User: A methionine on one helix of this target lies against two neighbouring CDR3 residues of the starting nanobody. The target is a DUF86 domain-containing protein from Methylocystaceae, and numbering runs sequentially along each chain, with no antibody scheme.

Target: MRRKTPLAPVGHMLESAVLALSYVEGMSKDDFVADRRTRQAVVMNLLIIGEMAGRLARDHNEFCAKYPDAPWLKMTSMRNRIAHGYFELDLDIVWDTVNYSLPELIAFLEPIHKELLRQDSRC

Starting nanobody: EVQLVESGGGLVQAGGSLRLFCAASGFTFSSYRYAWLRQAPGKRREWVALIRRKGSTLYADSVKDRFTISRDNAKNTVSLQMNSLKPEDTAIYFCARPEWIAYDLWGQGTQVTVSS

Here is the predicted structure of the unmutated complex.
Amino acid sequence: MRRKTPLAPVGHMLESAVLALSYVEGMSKDDFVADRRTRQAVVMNLLIIGEMAGRLARDHNEFCAKYPDAPWLKMTSMRNRIAHGYFELDLDIVWDTVNYSLPELIAFLEPIHKELLRQDSRC
Amino acid sequence: EVQLVESGGGLVQAGGSLRLFCAASGFTFSSYRYAWLRQAPGKRREWVALIRRKGSTLYADSVKDRFTISRDNAKNTVSLQMNSLKPEDTAIYFCARPEWIAYDLWGQGTQVTVSS
């Protein structure tokens, strides 16, 4: 069985959210729109977040049910929108999401990841 | 019936003002961000303004200082005050609800025509 605990997917989501936010640090929206390398790096991390949310929903349904207010399915659909519609992405919305949605996701995931680390170390 | 419905469009002379409204129904209004977009004849749809859940705003450079987006959580409405209108502002204006990196709900659009 390749499925384990939710620790790894949660950890990957948290790491990718922190990286994407760090890549835009000190940038204006115009800087972001003009910087192809940064845009591609940010979008790749958003894709990872969506992929890991999908794995949590498939493989750890009982974990996701503990957090019904989290938008697991909406994050999952983000992966597909990037993969199938990259050139149609609205960069203004991507910019806003990185700067205003990722900090909320980080604050939500940090205590969960910490608890999962404690549970894993007991085994 | 989760929907967004725009109103307030019309014909106005250059330099004039117009106020658009977007009424939301069927979902928890206060939980979302909202955007206005516009599509001029023969052009791609473009983002105009965004208002966040807590009320902070972001504007396209072409409308900054002339347009003001606002929200009323008690009335479940988003508004766009458009001042100093130019013929270039002629477009169909859409209200939309961003969710992560895409818009998951759109209004039908309202026509704004600015004559010289």
């Amino acid at each position: 069985m390749r499925r384990k605990t939710p620790l790894a997917p949660v950890g990957h989501m948290l790491e990718s959210a922190v990286l994407a936010l760090s890549y835009v640090e000190g940038m204006s929206k115009d800087d972001f729109v003009a910087d192809r390398r940064t845009r591609q790096a940010v979008v790749m991390n958003l894709l990872i977040i969506g992929e890991m949310a999908g794995r949590l929903a498939r493989d750890h349904n009982e974990f996701c049910a503990k957090y019904p207010d989290a938008p697991w399915l909406k994050m999952t659909s983000m992966r597909n929108r990037i993969a199938h519609g990259y050139f149609e992405l609205d960069l203004d919305i991507v910019w806003d999401t990185v700067n205003y949605s990722l900090p909320e996701l980080i604050a939500f995931l940090e205590p969960i990841h910490k608890e999962l680390l404690r549970q894993d170390s007991r085994c | 019936e989760v929907q967004l419905v725009e109103s307030g469009g019309g014909l106005v002379q250059a330099g004039g003002s117009l106020r658009l409204f977007c009424a939301a129904s069927g979902f928890t209004f206060s939980s979302y961000r909202y955007a206005w977009l516009r599509q001029a004849p023969g052009k791609r749809r473009e983002w105009v303004a965004l208002i966040r859940r807590k009320g902070s705003t972001l504007y396209a450079d072409s409308v900054k200082d002339r347009f003001t987006i606002s929200r009323d959580n008690a009335k479940n409405t988003v508004s766009l005050q458009m001042n100093s209108l130019k013929p270039e502002d002629t477009a169909i204006y859409f209200c939309a609800r961003p969710e992560w990196i895409a818009y998951d709900l759109w209004g039908q659009g309202t026509q704004v025509t600015v004559s010289s």

What surrounds that methionine?

Expert: It is M78, on a largely helical surface with the target's basic K74 and R81 and acidic D96 nearby. Every structure and binding outcome here comes from computation, not experiment. Each variant is compared with the incumbent, the best design so far.

User: The binder's I101, in CDR3, packs against the target's M78, I82, L89 and V94. What does I101R do?

Expert: It is predicted to weaken binding greatly, and no reliable pose emerges. Those four neighbours are hydrophobic, so a long, charged side chain probably cannot settle among them.

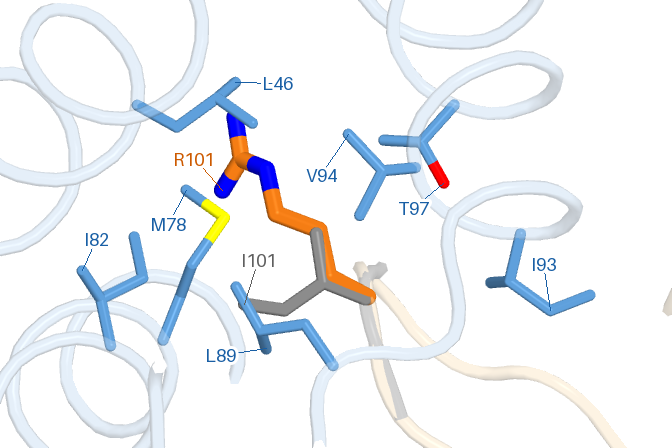
I101R overlaid on the earlier pose near the target's M78, I82, L89 and V94, with the old side chain gray, the new one orange and target residues blue. Only one of the repeated predictions is pictured each time, with dashes for its possible hydrogen bonds; only those that persist from model to model count as bonds in the text.

User: What about S31G/A102G? The binder's S31, in CDR1, has no steady contact, while A102, in CDR3, rests on the target's R81.

Expert: This variant ranks far lower and cannot be placed on the target with confidence. Two glycines may loosen the loops, but neither substitution can be blamed individually.

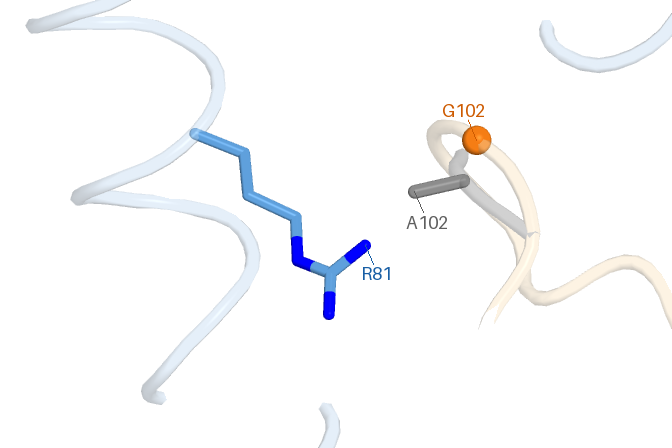
A102G overlaid on the earlier pose beside the target's R81.

User: In CDR2, the binder's L58 leans on the target's K29. How does L58S fare?

Expert: It is predicted to strengthen binding and becomes the incumbent. The serine makes no consistent contact, so the contacts do not explain the gain. Perhaps a small polar group is more comfortable than leucine beside a lysine.

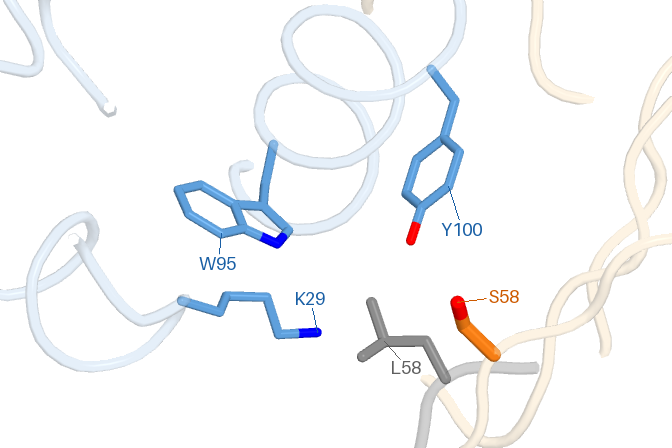
L58S with the target's K29, W95 and Y100.

User: And I101V, which shortens the isoleucine lying against the target's M78, I82, L89 and V94?

Expert: It ranks higher and is carried forward with L58S. Valine keeps all four partners, adds packing on the target's R81, and forms a backbone-to-backbone hydrogen bond with its D90. Staying hydrophobic while losing one carbon may let the loop sit closer.

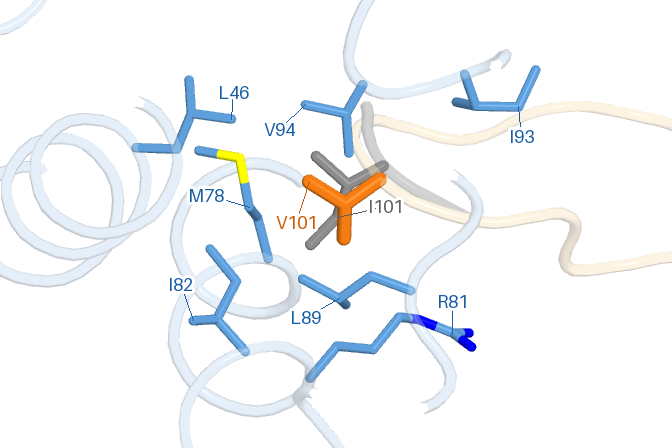
I101V among the target's M78, R81, I82, L89 and V94.

User: The binder's W100, in CDR3, contacts the target's K74, M75, M78 and T97, and its backbone hydrogen-bonds to T97. What happens with W100F?

Expert: Predicted binding is about the same, so the incumbent stays. Phenylalanine retains those contacts and adds the target's P71, while the binder's E99 loses a salt bridge to the target's K74. The smaller ring seems sufficient here.

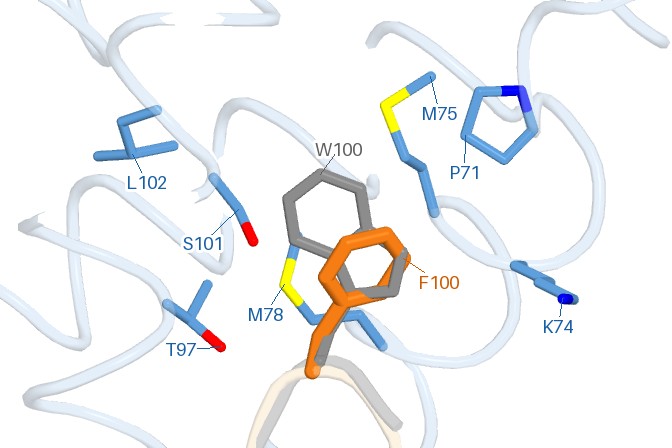
W100F with the target's P71, K74, M75, M78 and T97.

User: Take E99D/W100F. The binder's E99 packs and forms a salt bridge with the target's K74, and W100 lies against K74, M75, M78 and T97.

Expert: The pair ranks higher, and both substitutions join the incumbent. D99 forms a salt bridge with the target's R81 instead, and F100 adds the target's P71 and S101 to the tryptophan's partners. At the target's K74, a backbone hydrogen bond from the binder's S31 appears as a hydrogen bond from Y32 disappears. Since W100F alone changes little, the gain points to the shorter acid, at least alongside phenylalanine.

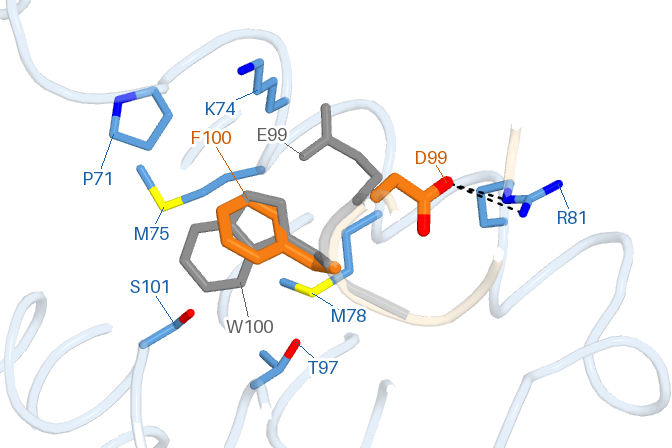
E99D/W100F with the target's K74, M75, M78, R81 and T97.

User: The binder's K54, in CDR2, only grazes the target's E104. What comes of K54N?

Expert: The ranking hardly moves, and the substitution is not kept. Asparagine finds no steady partner, suggesting that the lysine's charge contributes little.

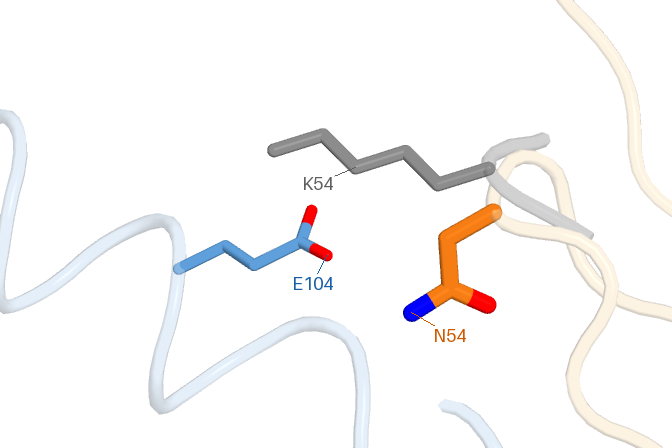
K54N near the target's E104.

User: The binder's F100 touches the target's P71, K74, M75, M78, T97 and S101. How does F100D compare?

Expert: It is predicted to weaken binding. Aspartate gains a salt bridge to the target's K74 and keeps the backbone bond to T97, but packs only on K74 and M78. The binder's S31 and Y32 also lose their contacts with K74. An ion pair apparently cannot replace the ring's broad packing.

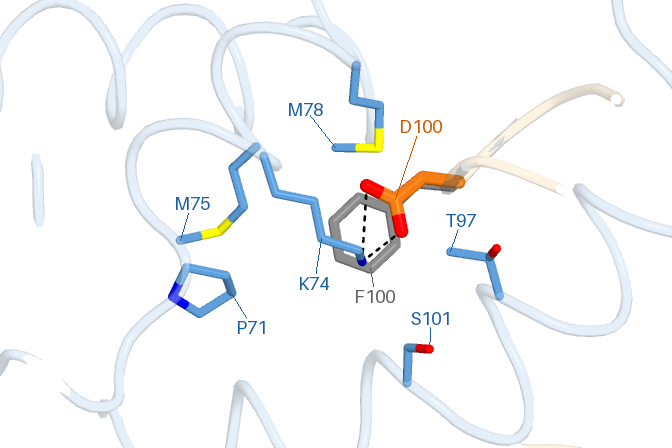
F100D with the target's P71, K74, M75, M78, T97 and S101.

User: In the incumbent, the binder's A102 just brushes the target's R81, E88, L89, D90 and I93. What does A102R do?

Expert: It ranks level with the incumbent, so alanine stays. The arginine packs against the target's R81, bringing two positive charges together, and the extra contact and the repulsion may cancel.

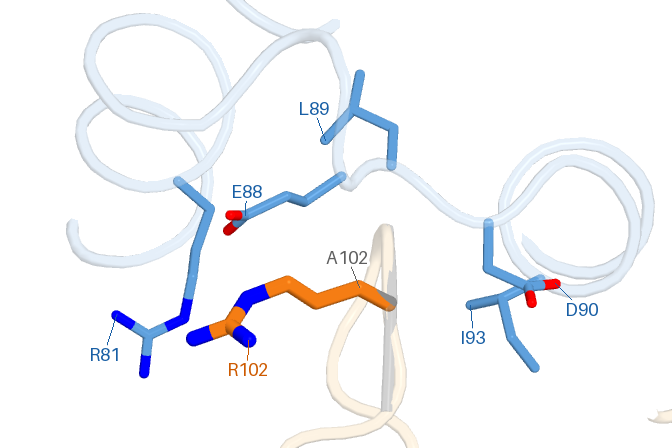
A102R near the target's R81, E88, L89, D90 and I93.

User: The binder's R52, in CDR2, has a salt bridge to the target's D96 and packs on its Y100. What about R52H?

Expert: That variant ranks lower. Histidine touches both residues, but offers D96 a hydrogen bond in place of the salt bridge. Being shorter and mostly uncharged, it is probably a poorer partner for the acid.

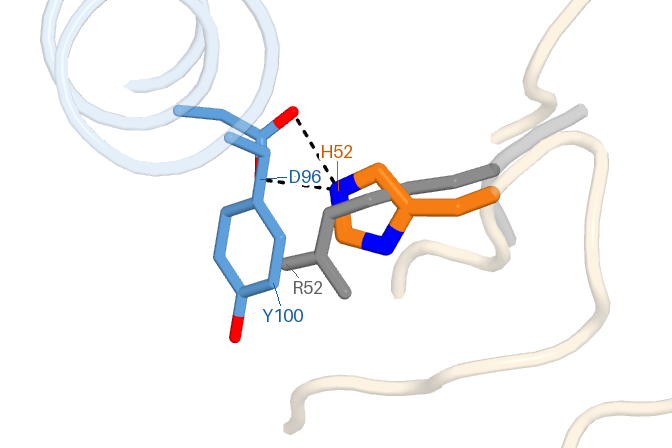
R52H with the target's D96 and Y100.

User: The binder's D99 pairs with the target's R81. How does D99M fare?

Expert: It is predicted to weaken binding sharply. Methionine lies against the target's K74, and the salt bridge is gone. The binder's S31 loses its backbone bond to K74, and F100 stops packing on the target's T97 and S101. The aspartate may therefore also position the loop.

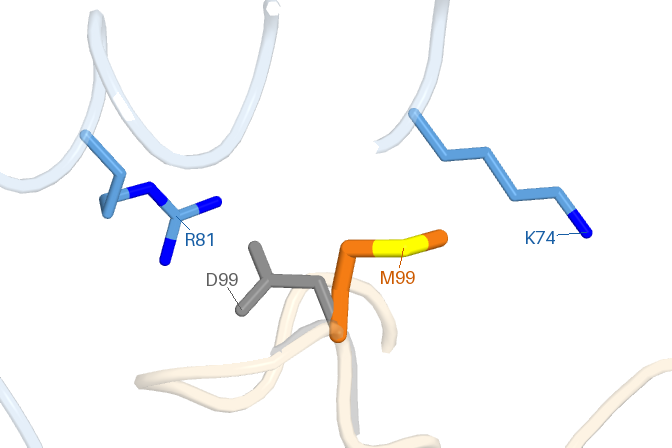
D99M with the target's K74 and R81.

User: Consider L50K/D99H. The binder's L50, in CDR2, rests on the target's D96, and D99 has its salt bridge to the target's R81.

Expert: The variant falls far below the incumbent, with no dependable pose. Losing the acid is a plausible cause, given D99M, but the lysine's effect cannot be separated from the histidine's.

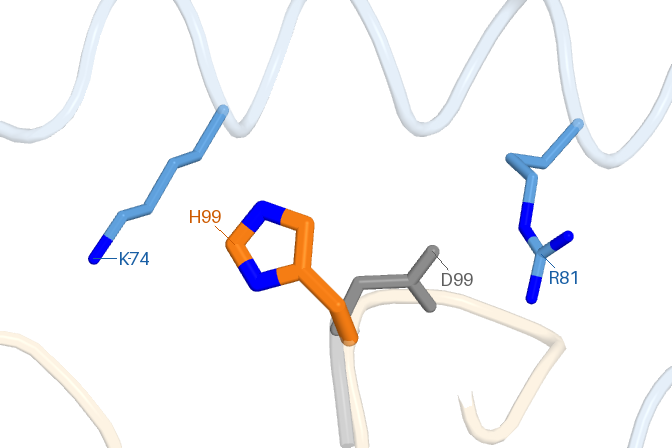
D99H overlaid on the earlier pose near the target's K74 and R81.

User: And L50Y/R52I? Both binder residues meet the target's D96, L50 by packing and R52 by a salt bridge, and R52 also touches the target's Y100.

Expert: Predicted binding is much weaker, and the model settles on no convincing pose. Isoleucine cannot supply the salt bridge and tyrosine may crowd the area, though their shares are unknown.

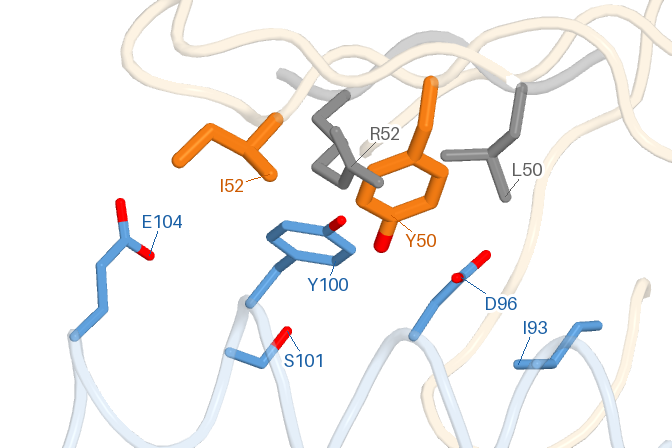
L50Y/R52I near the target's I93, D96 and Y100.

User: What does F100I do, where the binder's ring spans the target's P71, K74, M75, M78, T97 and S101?

Expert: It ranks far lower. Isoleucine holds the backbone bond to T97 and four of the packing partners, but misses P71 and S101, while the binder's A102 gains packing on the target's R81. Since tryptophan and phenylalanine perform alike and aspartate also falls short, a flat aromatic shape seems to matter beyond hydrophobicity alone.

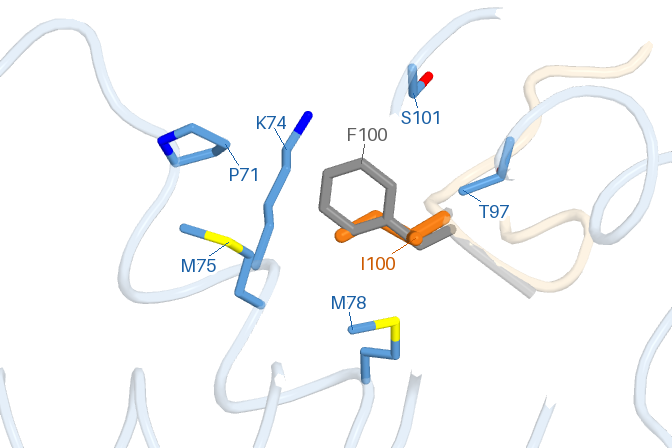
F100I with the target's P71, K74, M75, M78, T97 and S101.

User: D99Y puts a ring in place of the binder's aspartate that pairs with the target's R81. What follows?

Expert: A large weakening of binding is predicted. Tyrosine packs on the target's K74, the binder's S31 and Y32 lose their contacts with that lysine, and F100 loses its packing on the target's T97. As with methionine, a bulkier neutral residue gives up the salt bridge and seems to disturb its neighbours.

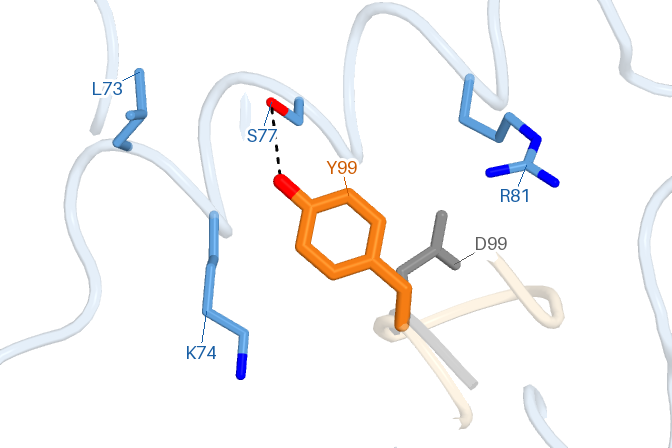
D99Y with the target's L73, K74, S77 and R81.

User: What about R52G/D99M? The binder's R52 contacts the target's D96 and Y100, and D99 contacts the target's R81.

Expert: Together they rank far lower. Glycine makes no steady contact, and methionine again lies on the target's K74, which loses the binder's S31 and Y32. The binder's R33 shifts its hydrogen bond from the target's T97 to S101, and both R33 and L50 now touch the target's Y100. D99M alone already causes a large drop, so the cost of R52G is unclear.

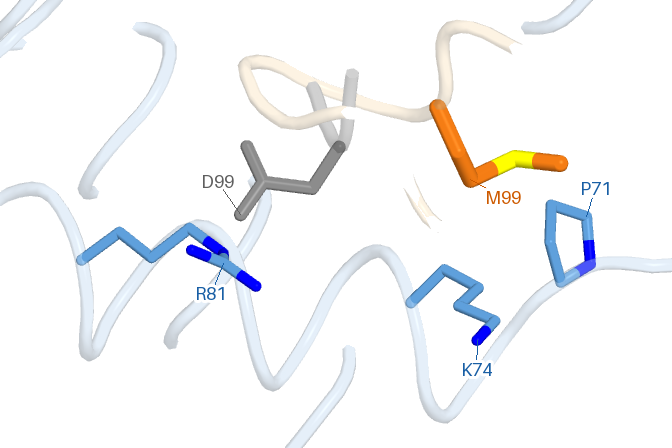
D99M with the target's P71, K74 and R81.

User: The binder's D104, in CDR3, makes only glancing contact with the target's R81. How does D104G do?

Expert: It is predicted to weaken binding. Glycine remains just as marginal to R81, and contacts even appear elsewhere: the binder's R52 packs on the target's D96, and Y103 hydrogen-bonds to the target's D90 and D92. These do not explain the loss, which might reflect a looser loop or less negative charge near R81.

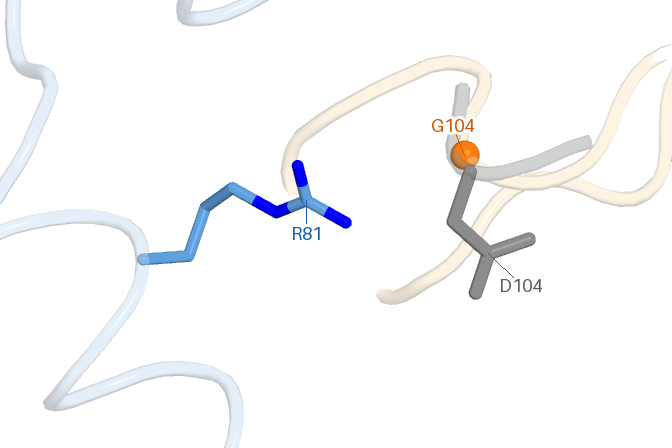
D104G near the target's R81.

User: The binder's R53, in CDR2, forms a salt bridge with the target's E104. What is the effect of R53P?

Expert: Predicted binding is essentially unchanged, and the incumbent stands. Proline has no lasting contact, while the binder's S31 gains a hydrogen bond to the target's K74. The salt bridge to E104 appears dispensable.

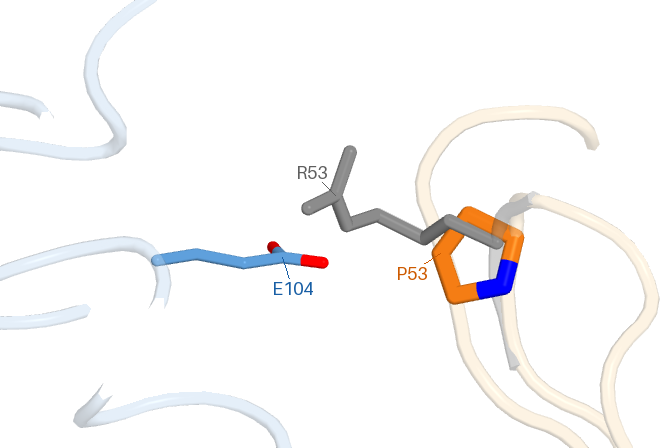
R53P near the target's E104.

User: Which design is best overall?

Expert: The one carrying L58S/E99D/W100F/I101V. It ranks far higher than the start, and its interface is predicted with confidence.

Final nanobody: EVQLVESGGGLVQAGGSLRLFCAASGFTFSSYRYAWLRQAPGKRREWVALIRRKGSTSYADSVKDRFTISRDNAKNTVSLQMNSLKPEDTAIYFCARPDFVAYDLWGQGTQVTVSS

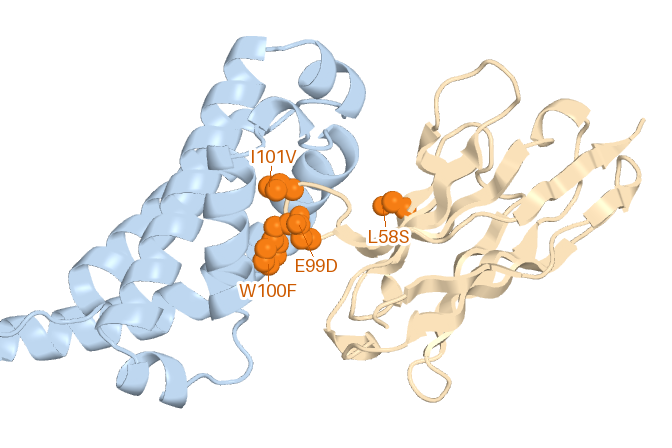
The whole final complex, with the target pale blue, the binder pale orange and the side chains that differ from the start as orange spheres.

User: What does this target want from a binder?

Expert: The predictions favor an interface carried by three consecutive CDR3 positions. Binder position 99 does best with a short acid that pairs with the target's R81. Position 100 calls for an aromatic ring against the target's K74, M75, M78 and T97. Position 101 suits a compact hydrophobic residue, valine ahead of isoleucine, against the target's M78, I82, L89 and V94.

Beside these, arginine is favored at binder position 52, facing the target's D96. The binder's R33 also pairs with that acid, though no variant tests it. Serine is preferred to leucine at binder position 58, and positions 53, 54 and 102 tolerate the single substitutions tried.

The predictions argue against bulky neutral residues at binder position 99, aspartate or isoleucine at 100, arginine at 101, histidine at 52 and glycine at 104. They also disfavor the paired glycines at 31 and 102, and the combinations that replace L50, although no variant isolates a change at 50.